Mutating an antibody against a Xanthomonas RelE/ParE toxin

The surface covered by this antibody Fv centred on a short loop and the helices on either side of it, and extended onto neighbouring strands and loops. It belonged to a RelE/ParE family toxin from a type II toxin-antitoxin system of Xanthomonas.

Target sequence: MALNYEQDALNDLKEIIRYGAENGLPSPQAYVAQLMASITVIAANPLIGRVGRVAGTRELVIAKTPYIAVYQVSGPNNANQDVRRVLHGSQKWP

Starting antibody: VH: QLQLQESGPGLVKPSETLTLTCTVSGGSDPNSIYFWVWIRQPPGKGLEWIGHIDQLGRPFYNPSLKSRVTVSVDTSKNQFSLKLNSVAATDTALYYCARRDIPNKKRVRVIWGQGTLVTVSS VL: QSALTQPASVSGSPGQSITISCTGTSSDVEDLDYVSWYQQHPGKAPELMIYKVSKRPSGVSDRFSGSKSGNTASLTISGLQAEDEADYYCSSHANSDSVVFGGGTKLTVL

A model of the two together, with the target as the first chain:
């Protein structure tokens, strides 16, 4: 049972760091670490996110932030969770 | 429009604790990264950063004040607070709260309160 | 804690350009890539004029520009106007997550 990040989601997190640094966010790496910590709720409750815009996905609004984690669950008892994207809520997507 | 208003005592005795509250009103932008800032300015002197706290509740403090200062946020009450222990005359200043917004694909802005004067006097 | 040094005052005449400097003076100010500039009129809250060295917030005139060279950041005000008379502060991140302000510069418009 594992929460995994796809490469696109890791790239999204790196962009959040870059954008935060460019615009004066204190400790943007630690901010993203806290986003990832908040996303771990998916491992405890895999169906917590709403049914996503893309078939087979779910979307978690990350509390107190403008970000959404797009993820999939798979395997017996939803034991595997794959975060596919971490997107700003105003972003056009897919 | 987001508005900030400082509130708290205008006069505090030496060795006591200063507590200030910044109350946030008006519309919010759910599409921003943001953090809350306390800054002070002693009469006739320059600006001094006290500390800030991000929207995730992570506080950051001026090292010279760190042993005496706490900032906190209560999002359910739209409040951002400053606590400064063991005040002395050198803590007399105009205190500002502010919010720095980092919106998606827009320019940064800072929204200020009006400032509140705190005098430390026996 | 003024790891940032500014001149105490500068002056200029209407229509001129002036420059205010902000020099990092310690290893604690490792990177001037995040310098901000604030304008403060008497009795008013400071206003952000420049962030990230050279970016202007919405509503700030393009008469205000920022730059850096080495360990010195600069605010340049062109086409000086009477309303530009104010105190100006630079700020930067220090080591870790600290913020420092320069001591401030009084701009007088003659």
């Amino acid at each position: 049972m594992a929460l995994n990040y796809e490469q696109d989601a890791l790239n999204d997190l790196k962009e959040i760091i870059r954008y935060g640094a460019e615009n004066g966010l204190p400790s943007p790496q630690a901010y993203v670490a806290q986003l990832m910590a908040s996303i771990t709720v998916i491992a405890a409750n895999p169906l917590i996110g709403r049914v996503g815009r893309v078939a087979g996905t779910r979307e978690l609004v990350i509390a107190k932030t403008p970000y959404i984690a797009v993820y999939q669950v798979s395997g017996p008892n939803n034991a595997n969770q794959d975060v596919r994207r971490v997107l700003h809520g105003s972003q056009k997507w897919p | 429009q987001l508005q900030l208003q400082e509130s708290g005592p205008g006069l505090v005795k030496p060795s006591e604790t200063l507590t200030l509250t910044c109350t946030v009103s008006g519309g919010s932008d759910p599409n921003s990264i943001y953090f809350w800032v306390w800054i002070r300015q002693p009469p006739g002197k320059g600006l001094e950063w006290i500390g800030h706290i991000d929207q995730l509740g992570r506080p950051f403090y001026n090292p010279s004040l760190k042993s005496r200062v706490t900032v906190s946020v209560d999002t359910s009450k739209n409040q951002f607070s400053l606590k400064l222990n063991s005040v002395a005359a050198t803590d007399t200043a105009l205190y500002y709260c502010a919010r720095r917004d980092i919106p998606n694909k827009k320019r940064v802005r800072v929204i200020w309160g009006q400032g509140t004067l705190v005098t430390v006097s026996s | 804690q003024s790891a940032l040094t500014q001149p105490a005052s500068v002056s200029g005449s209407p229509g001129q350009s002036i420059t205010i400097s902000c020099t990092g003076t310690s290893s604690d100010v490792e990177d001037l890539d995040y310098v901000s500039w604030y304008q403060q009129h008497p009795g008013k809250a400071p206003e952000l004029m420049i962030y990230k060295v050279s970016k202007r917030p919405s509503g700030v005139s393009d008469r205000f520009s920022g730059s850096k060279s080495g360990n010195t950041a600069s605010l340049t005000i062109s086409g000086l106007q009477a309303e530009d008379e104010a105190d100006y502060y630079c700020s930067s991140h220090a080591n870790s997550d600290s913020v420092v302000f320069g001591g401030g510069t009084k701009l007088t418009v003659l």

Residues are numbered sequentially along each chain, without an antibody numbering scheme. In the starting model, heavy-chain F35, H52 and F60 gathered around target P26, while the heavy-chain CDR3 lay against target Y19, N23 and L25. The light chain reached target A21, E22 and S27. Every structure, and every verdict on whether binding rose, fell or held, came from computation rather than measurement. Each variant was compared with the template, meaning the best design up to that point.

Heavy-chain N31S, in CDR1, left predicted binding unchanged. Asparagine had rested against target H88 and S90, and the smaller serine gave up that packing. The hydrogen bond to target H88 survived, since it came from the antibody backbone. The starting design remained the template.

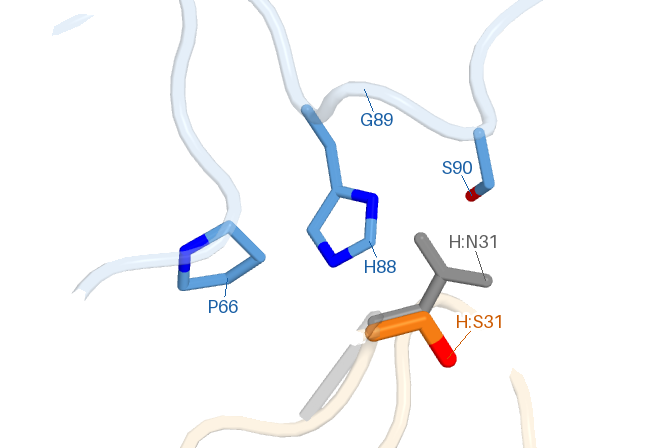
Heavy-chain N31S beside target H88 and S90, with the old side chain in gray, the new one in orange and target residues in blue. Each close-up shows one of several predicted models, with close polar atoms joined by dashes; the text goes by what most predictions agree on, which may be fewer bonds.

With heavy-chain I102V, in CDR3, predicted binding was much weaker. Isoleucine had fitted against target Y19, N23 and L25, and the valine variant could not be placed reliably on the toxin. Valine is only one carbon smaller, which suggested that this patch needed the full reach of isoleucine.

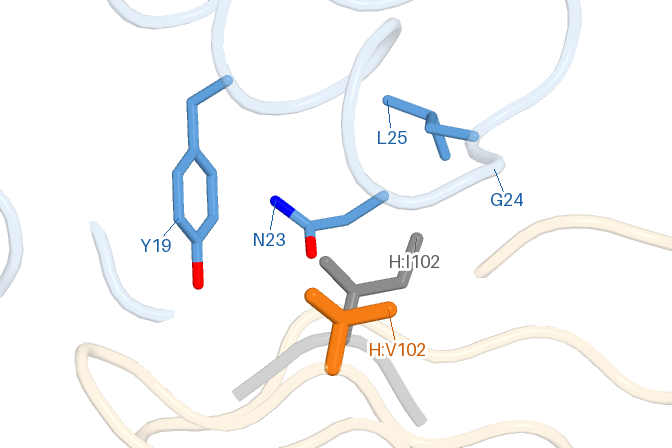
Heavy-chain I102V with target Y19, N23, G24 and L25.

Heavy-chain Q55P, in CDR2, greatly reduced predicted binding. Glutamine had formed hydrogen bonds to target Y31 and the backbone of target K64. Proline cannot replace those bonds and also restricts the backbone, but with no dependable model of the complex, these possible causes could not be separated.

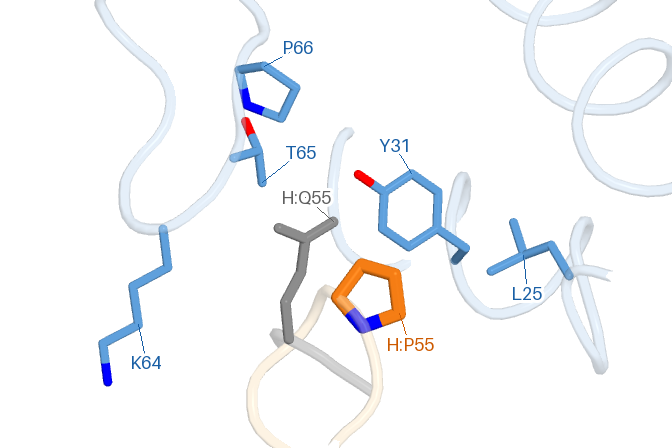
Heavy-chain Q55P near target Y31, K64, T65 and P66.

Heavy-chain P103I, in CDR3, made predicted binding far weaker. The backbone at this position had been hydrogen-bonded to target Y19, and no trustworthy bound arrangement emerged after the mutation. Isoleucine branches close to the backbone, a shape that may have suited this loop poorly.

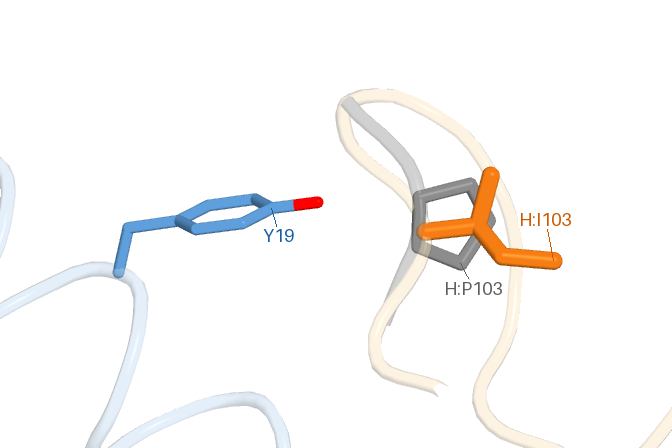
Heavy-chain P103I beside target Y19.

After heavy-chain N31T, predicted binding was about the same. Threonine preserved both the backbone hydrogen bond to target H88 and the packing against target H88 and S90. Heavy-chain R100 also gained a hydrogen bond to the backbone of target N23, with no evident benefit, and the mutation was not kept.

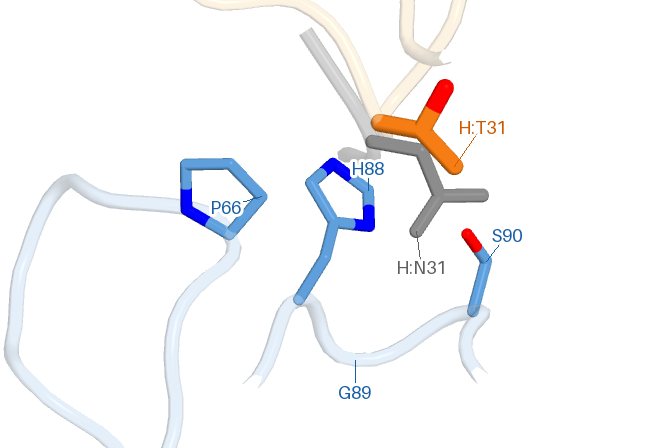
Heavy-chain N31T with target P66, H88, G89 and S90.

Heavy-chain P103Y improved predicted binding and became part of the template. Tyrosine lost the backbone hydrogen bond to target Y19 and only grazed that residue, so its own contacts did not explain the gain. Elsewhere, heavy-chain R58 met target Q34, heavy-chain I102 met target G24, and heavy-chain R100 bonded to the backbone of target N23. Heavy-chain I33 lost contact with target L25 and Y31, and heavy-chain Q55 lost its bond to target Y31. The interface appeared to have resettled. Given the isoleucine result, simply removing proline was unlikely to be the reason.

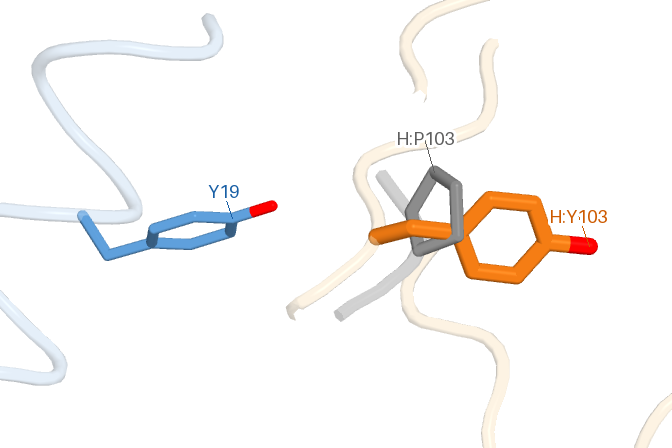
Heavy-chain P103Y beside target Y19.

On this template, heavy-chain N104G reduced predicted binding. Asparagine had touched target H88 and S90 in the starting design, but now neither it nor glycine made a lasting contact. The losses lay elsewhere: the bond from heavy-chain R100 to target N23, the packing of heavy-chain I102 against target G24, and the salt bridge between light-chain K55 and target E22. Glycine may have loosened CDR3 and so disturbed the wider fit.

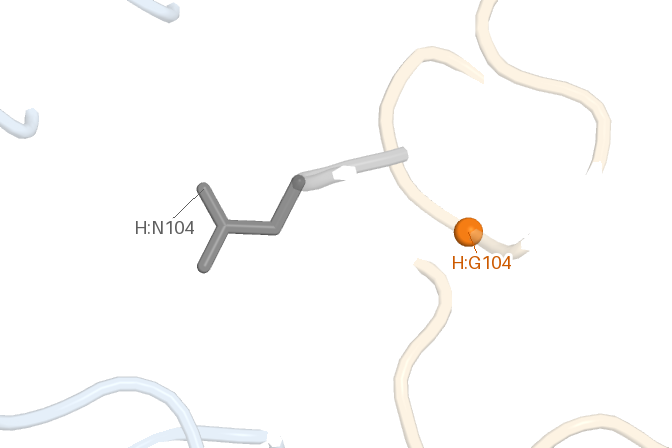
Heavy-chain N104G, with the old antibody laid onto the new pose and no target residue close enough to draw.

Heavy-chain N31S, now made alongside heavy-chain Y103, gave weaker predicted binding. Serine again kept the backbone hydrogen bond to target H88 and lost the packing against it. That packing may have mattered more in the resettled interface. A mutation tolerated in one template can be costly in another.

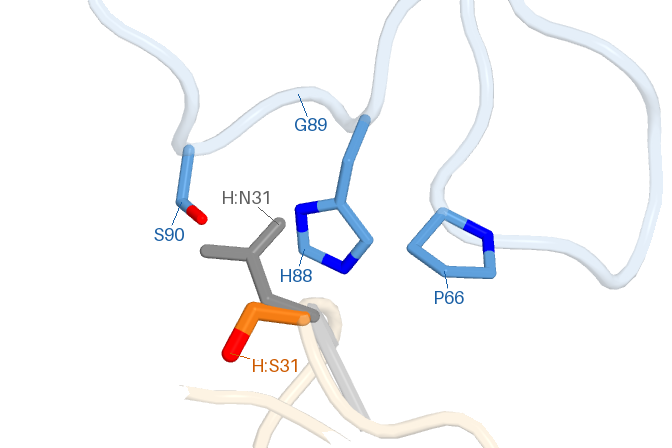
Heavy-chain N31S with target P66, H88, G89 and S90.

With heavy-chain I102M, predicted binding was reduced. Methionine still lay against target N23 and L25 but missed G24, and heavy-chain R58 lost touch with target Q34. Together with the valine result, this suggested that the site needed the particular shape of isoleucine as well as its hydrophobicity.

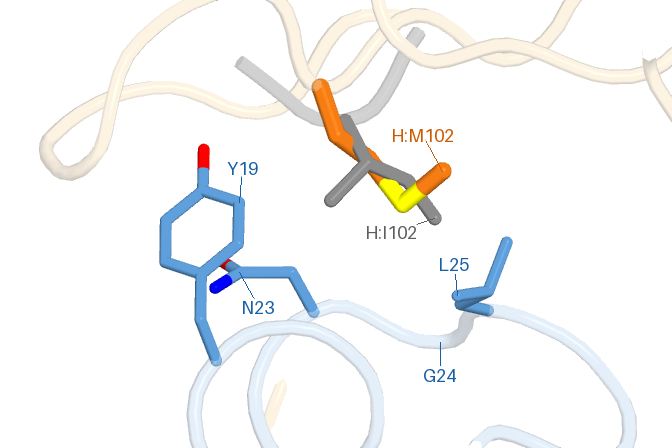
Heavy-chain I102M near target Y19, N23, G24 and L25.

Heavy-chain R100S, in CDR3, left predicted binding essentially unchanged and was not carried forward. Arginine had donated a hydrogen bond to the backbone of target N23, whereas serine made no persistent contact. That bond therefore seemed to contribute little, and was a poor explanation for the earlier outcomes in which it came or went.

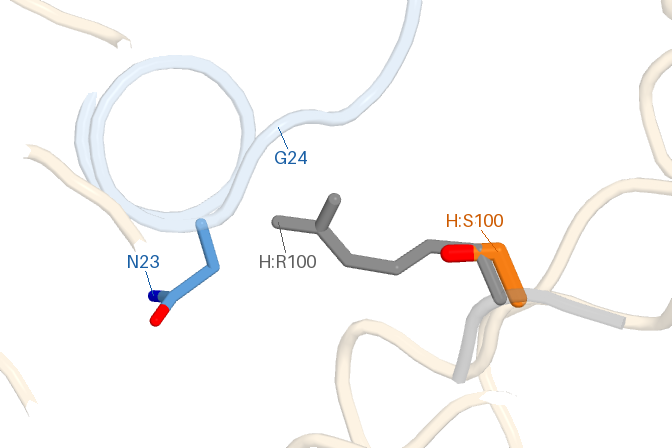
Heavy-chain R100S beside target N23 and G24.

Heavy-chain Y103H weakened predicted binding. Where tyrosine had only brushed target Y19, histidine restored the backbone hydrogen bond. However, heavy-chain R58 and R100 lost their bonds to the backbone of target S27 and N23 respectively, and heavy-chain F60 came away from target P26. The smaller, more polar ring apparently did not support the same fit around the central loop.

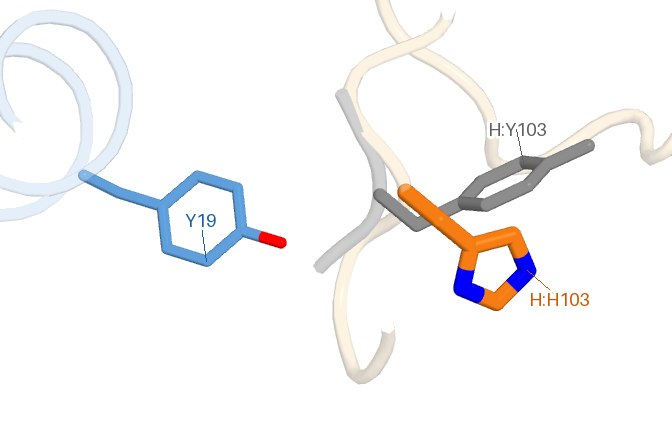
Heavy-chain Y103H beside target Y19.

After heavy-chain I33F, in CDR1, predicted binding was sharply reduced. In the template, isoleucine sat against target P66, Y67 and H88. A phenyl ring may have been too bulky there, although the modelled complex was too uncertain to show a clash.

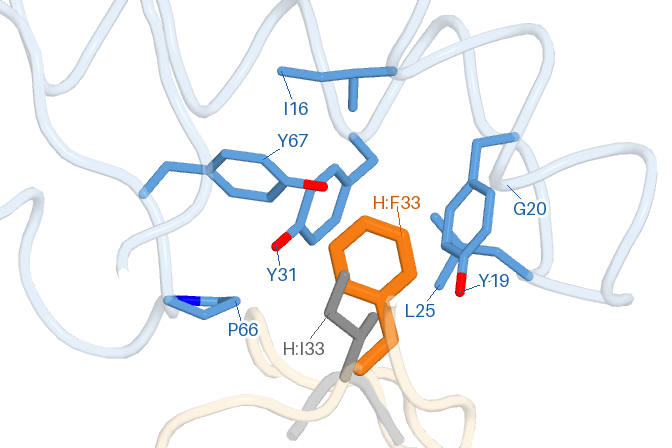
Heavy-chain I33F among target Y19, L25, Y31, P66 and Y67.

Heavy-chain F35L, also in CDR1, made predicted binding much stronger and joined heavy-chain P103Y in the template. Leucine contacted target P26, as phenylalanine had. Around it, light-chain D97 gained a hydrogen bond to the backbone of target S27, and light-chain Y34 moved from target A21 to E22. Heavy-chain R58 and V108 lost their packing against target Q34 and N23 respectively. A smaller hydrophobic side chain plausibly let the target loop seat better between the two chains.

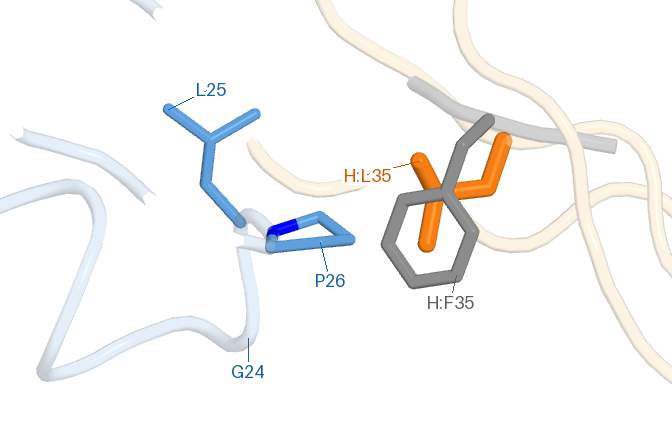
Heavy-chain F35L with target G24, L25 and P26.

Heavy-chain R58N, in CDR2, gave far weaker predicted binding. Arginine had bonded to the backbone of target P26 and S27 while lying against target Y31. Asparagine can also donate hydrogen bonds but was probably too short to reach, and the variant yielded no reliable complex.

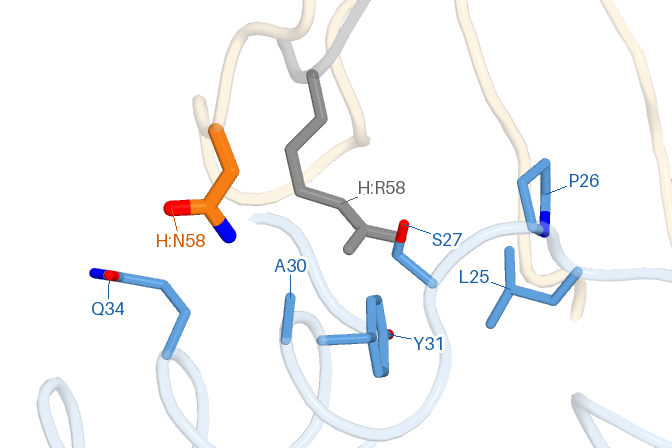
Heavy-chain R58N near target P26, S27 and Y31.

With heavy-chain R58F, predicted binding was also greatly reduced, and the antibody's placement was again uncertain. Phenylalanine could in principle lie against target Y31, but its ring cannot replace arginine's hydrogen bonds to the backbone of target P26 and S27. The position seemed to need both length and donor groups.

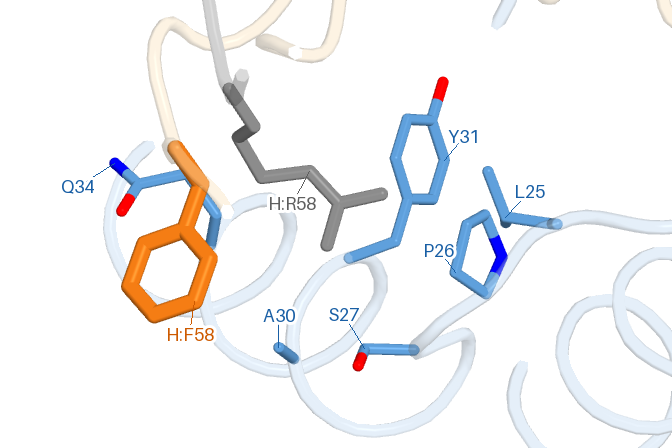
Heavy-chain R58F near target P26, S27 and Y31.

Light-chain D97S, in CDR3, reduced predicted binding. Aspartate had nestled against target P26 and S27 and bonded to both the side chain and backbone of S27. Serine kept only the bond to the side chain, presumably because a short hydroxyl could not cover the same ground as a carboxylate.

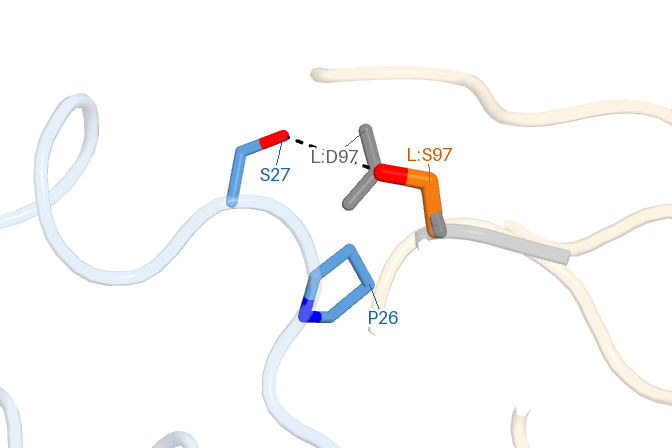
Light-chain D97S beside target P26 and S27.

The best design was heavy-chain F35L+P103Y, with much stronger predicted binding than the starting antibody and a confidently modelled interface. In that model, heavy-chain Y103 lay against target Y19 and H88 and formed a hydrogen bond to target S90.

Final antibody: VH: QLQLQESGPGLVKPSETLTLTCTVSGGSDPNSIYLWVWIRQPPGKGLEWIGHIDQLGRPFYNPSLKSRVTVSVDTSKNQFSLKLNSVAATDTALYYCARRDIYNKKRVRVIWGQGTLVTVSS VL: QSALTQPASVSGSPGQSITISCTGTSSDVEDLDYVSWYQQHPGKAPELMIYKVSKRPSGVSDRFSGSKSGNTASLTISGLQAEDEADYYCSSHANSDSVVFGGGTKLTVL

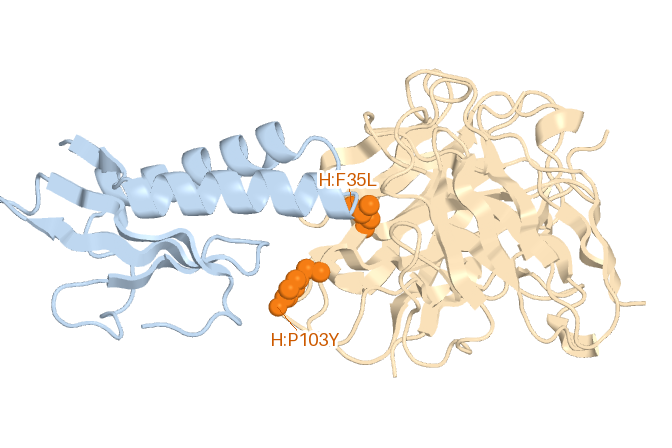
The whole final complex, with the target in pale blue, the antibody in pale orange and the side chains of heavy-chain F35L+P103Y as orange spheres.

The predictions favored a binder fitted closely around the target stretch from N23 to S27. Target P26 was enclosed by heavy-chain L35, H52 and F60, with leucine preferred to phenylalanine at position 35. The loop's polar groups were best served by a long donor, heavy-chain R58, and a carboxylate, light-chain D97. Beside them, the predictions favored isoleucine at heavy-chain 102 against target N23 to L25, tyrosine at heavy-chain 103 near target Y19 and H88, and isoleucine at heavy-chain 33 against target P66 and Y67.

Heavy-chain 100 tolerated serine, and heavy-chain 31 tolerated threonine in the starting design, though serine there became costly once heavy-chain Y103 was present. On the heavy chain, the predictions argued against an aromatic ring at 33, proline at 55, asparagine or phenylalanine at 58, even conservative replacements at 102, isoleucine or histidine at 103, and glycine at 104. On the light chain, they argued against trimming D97 to serine.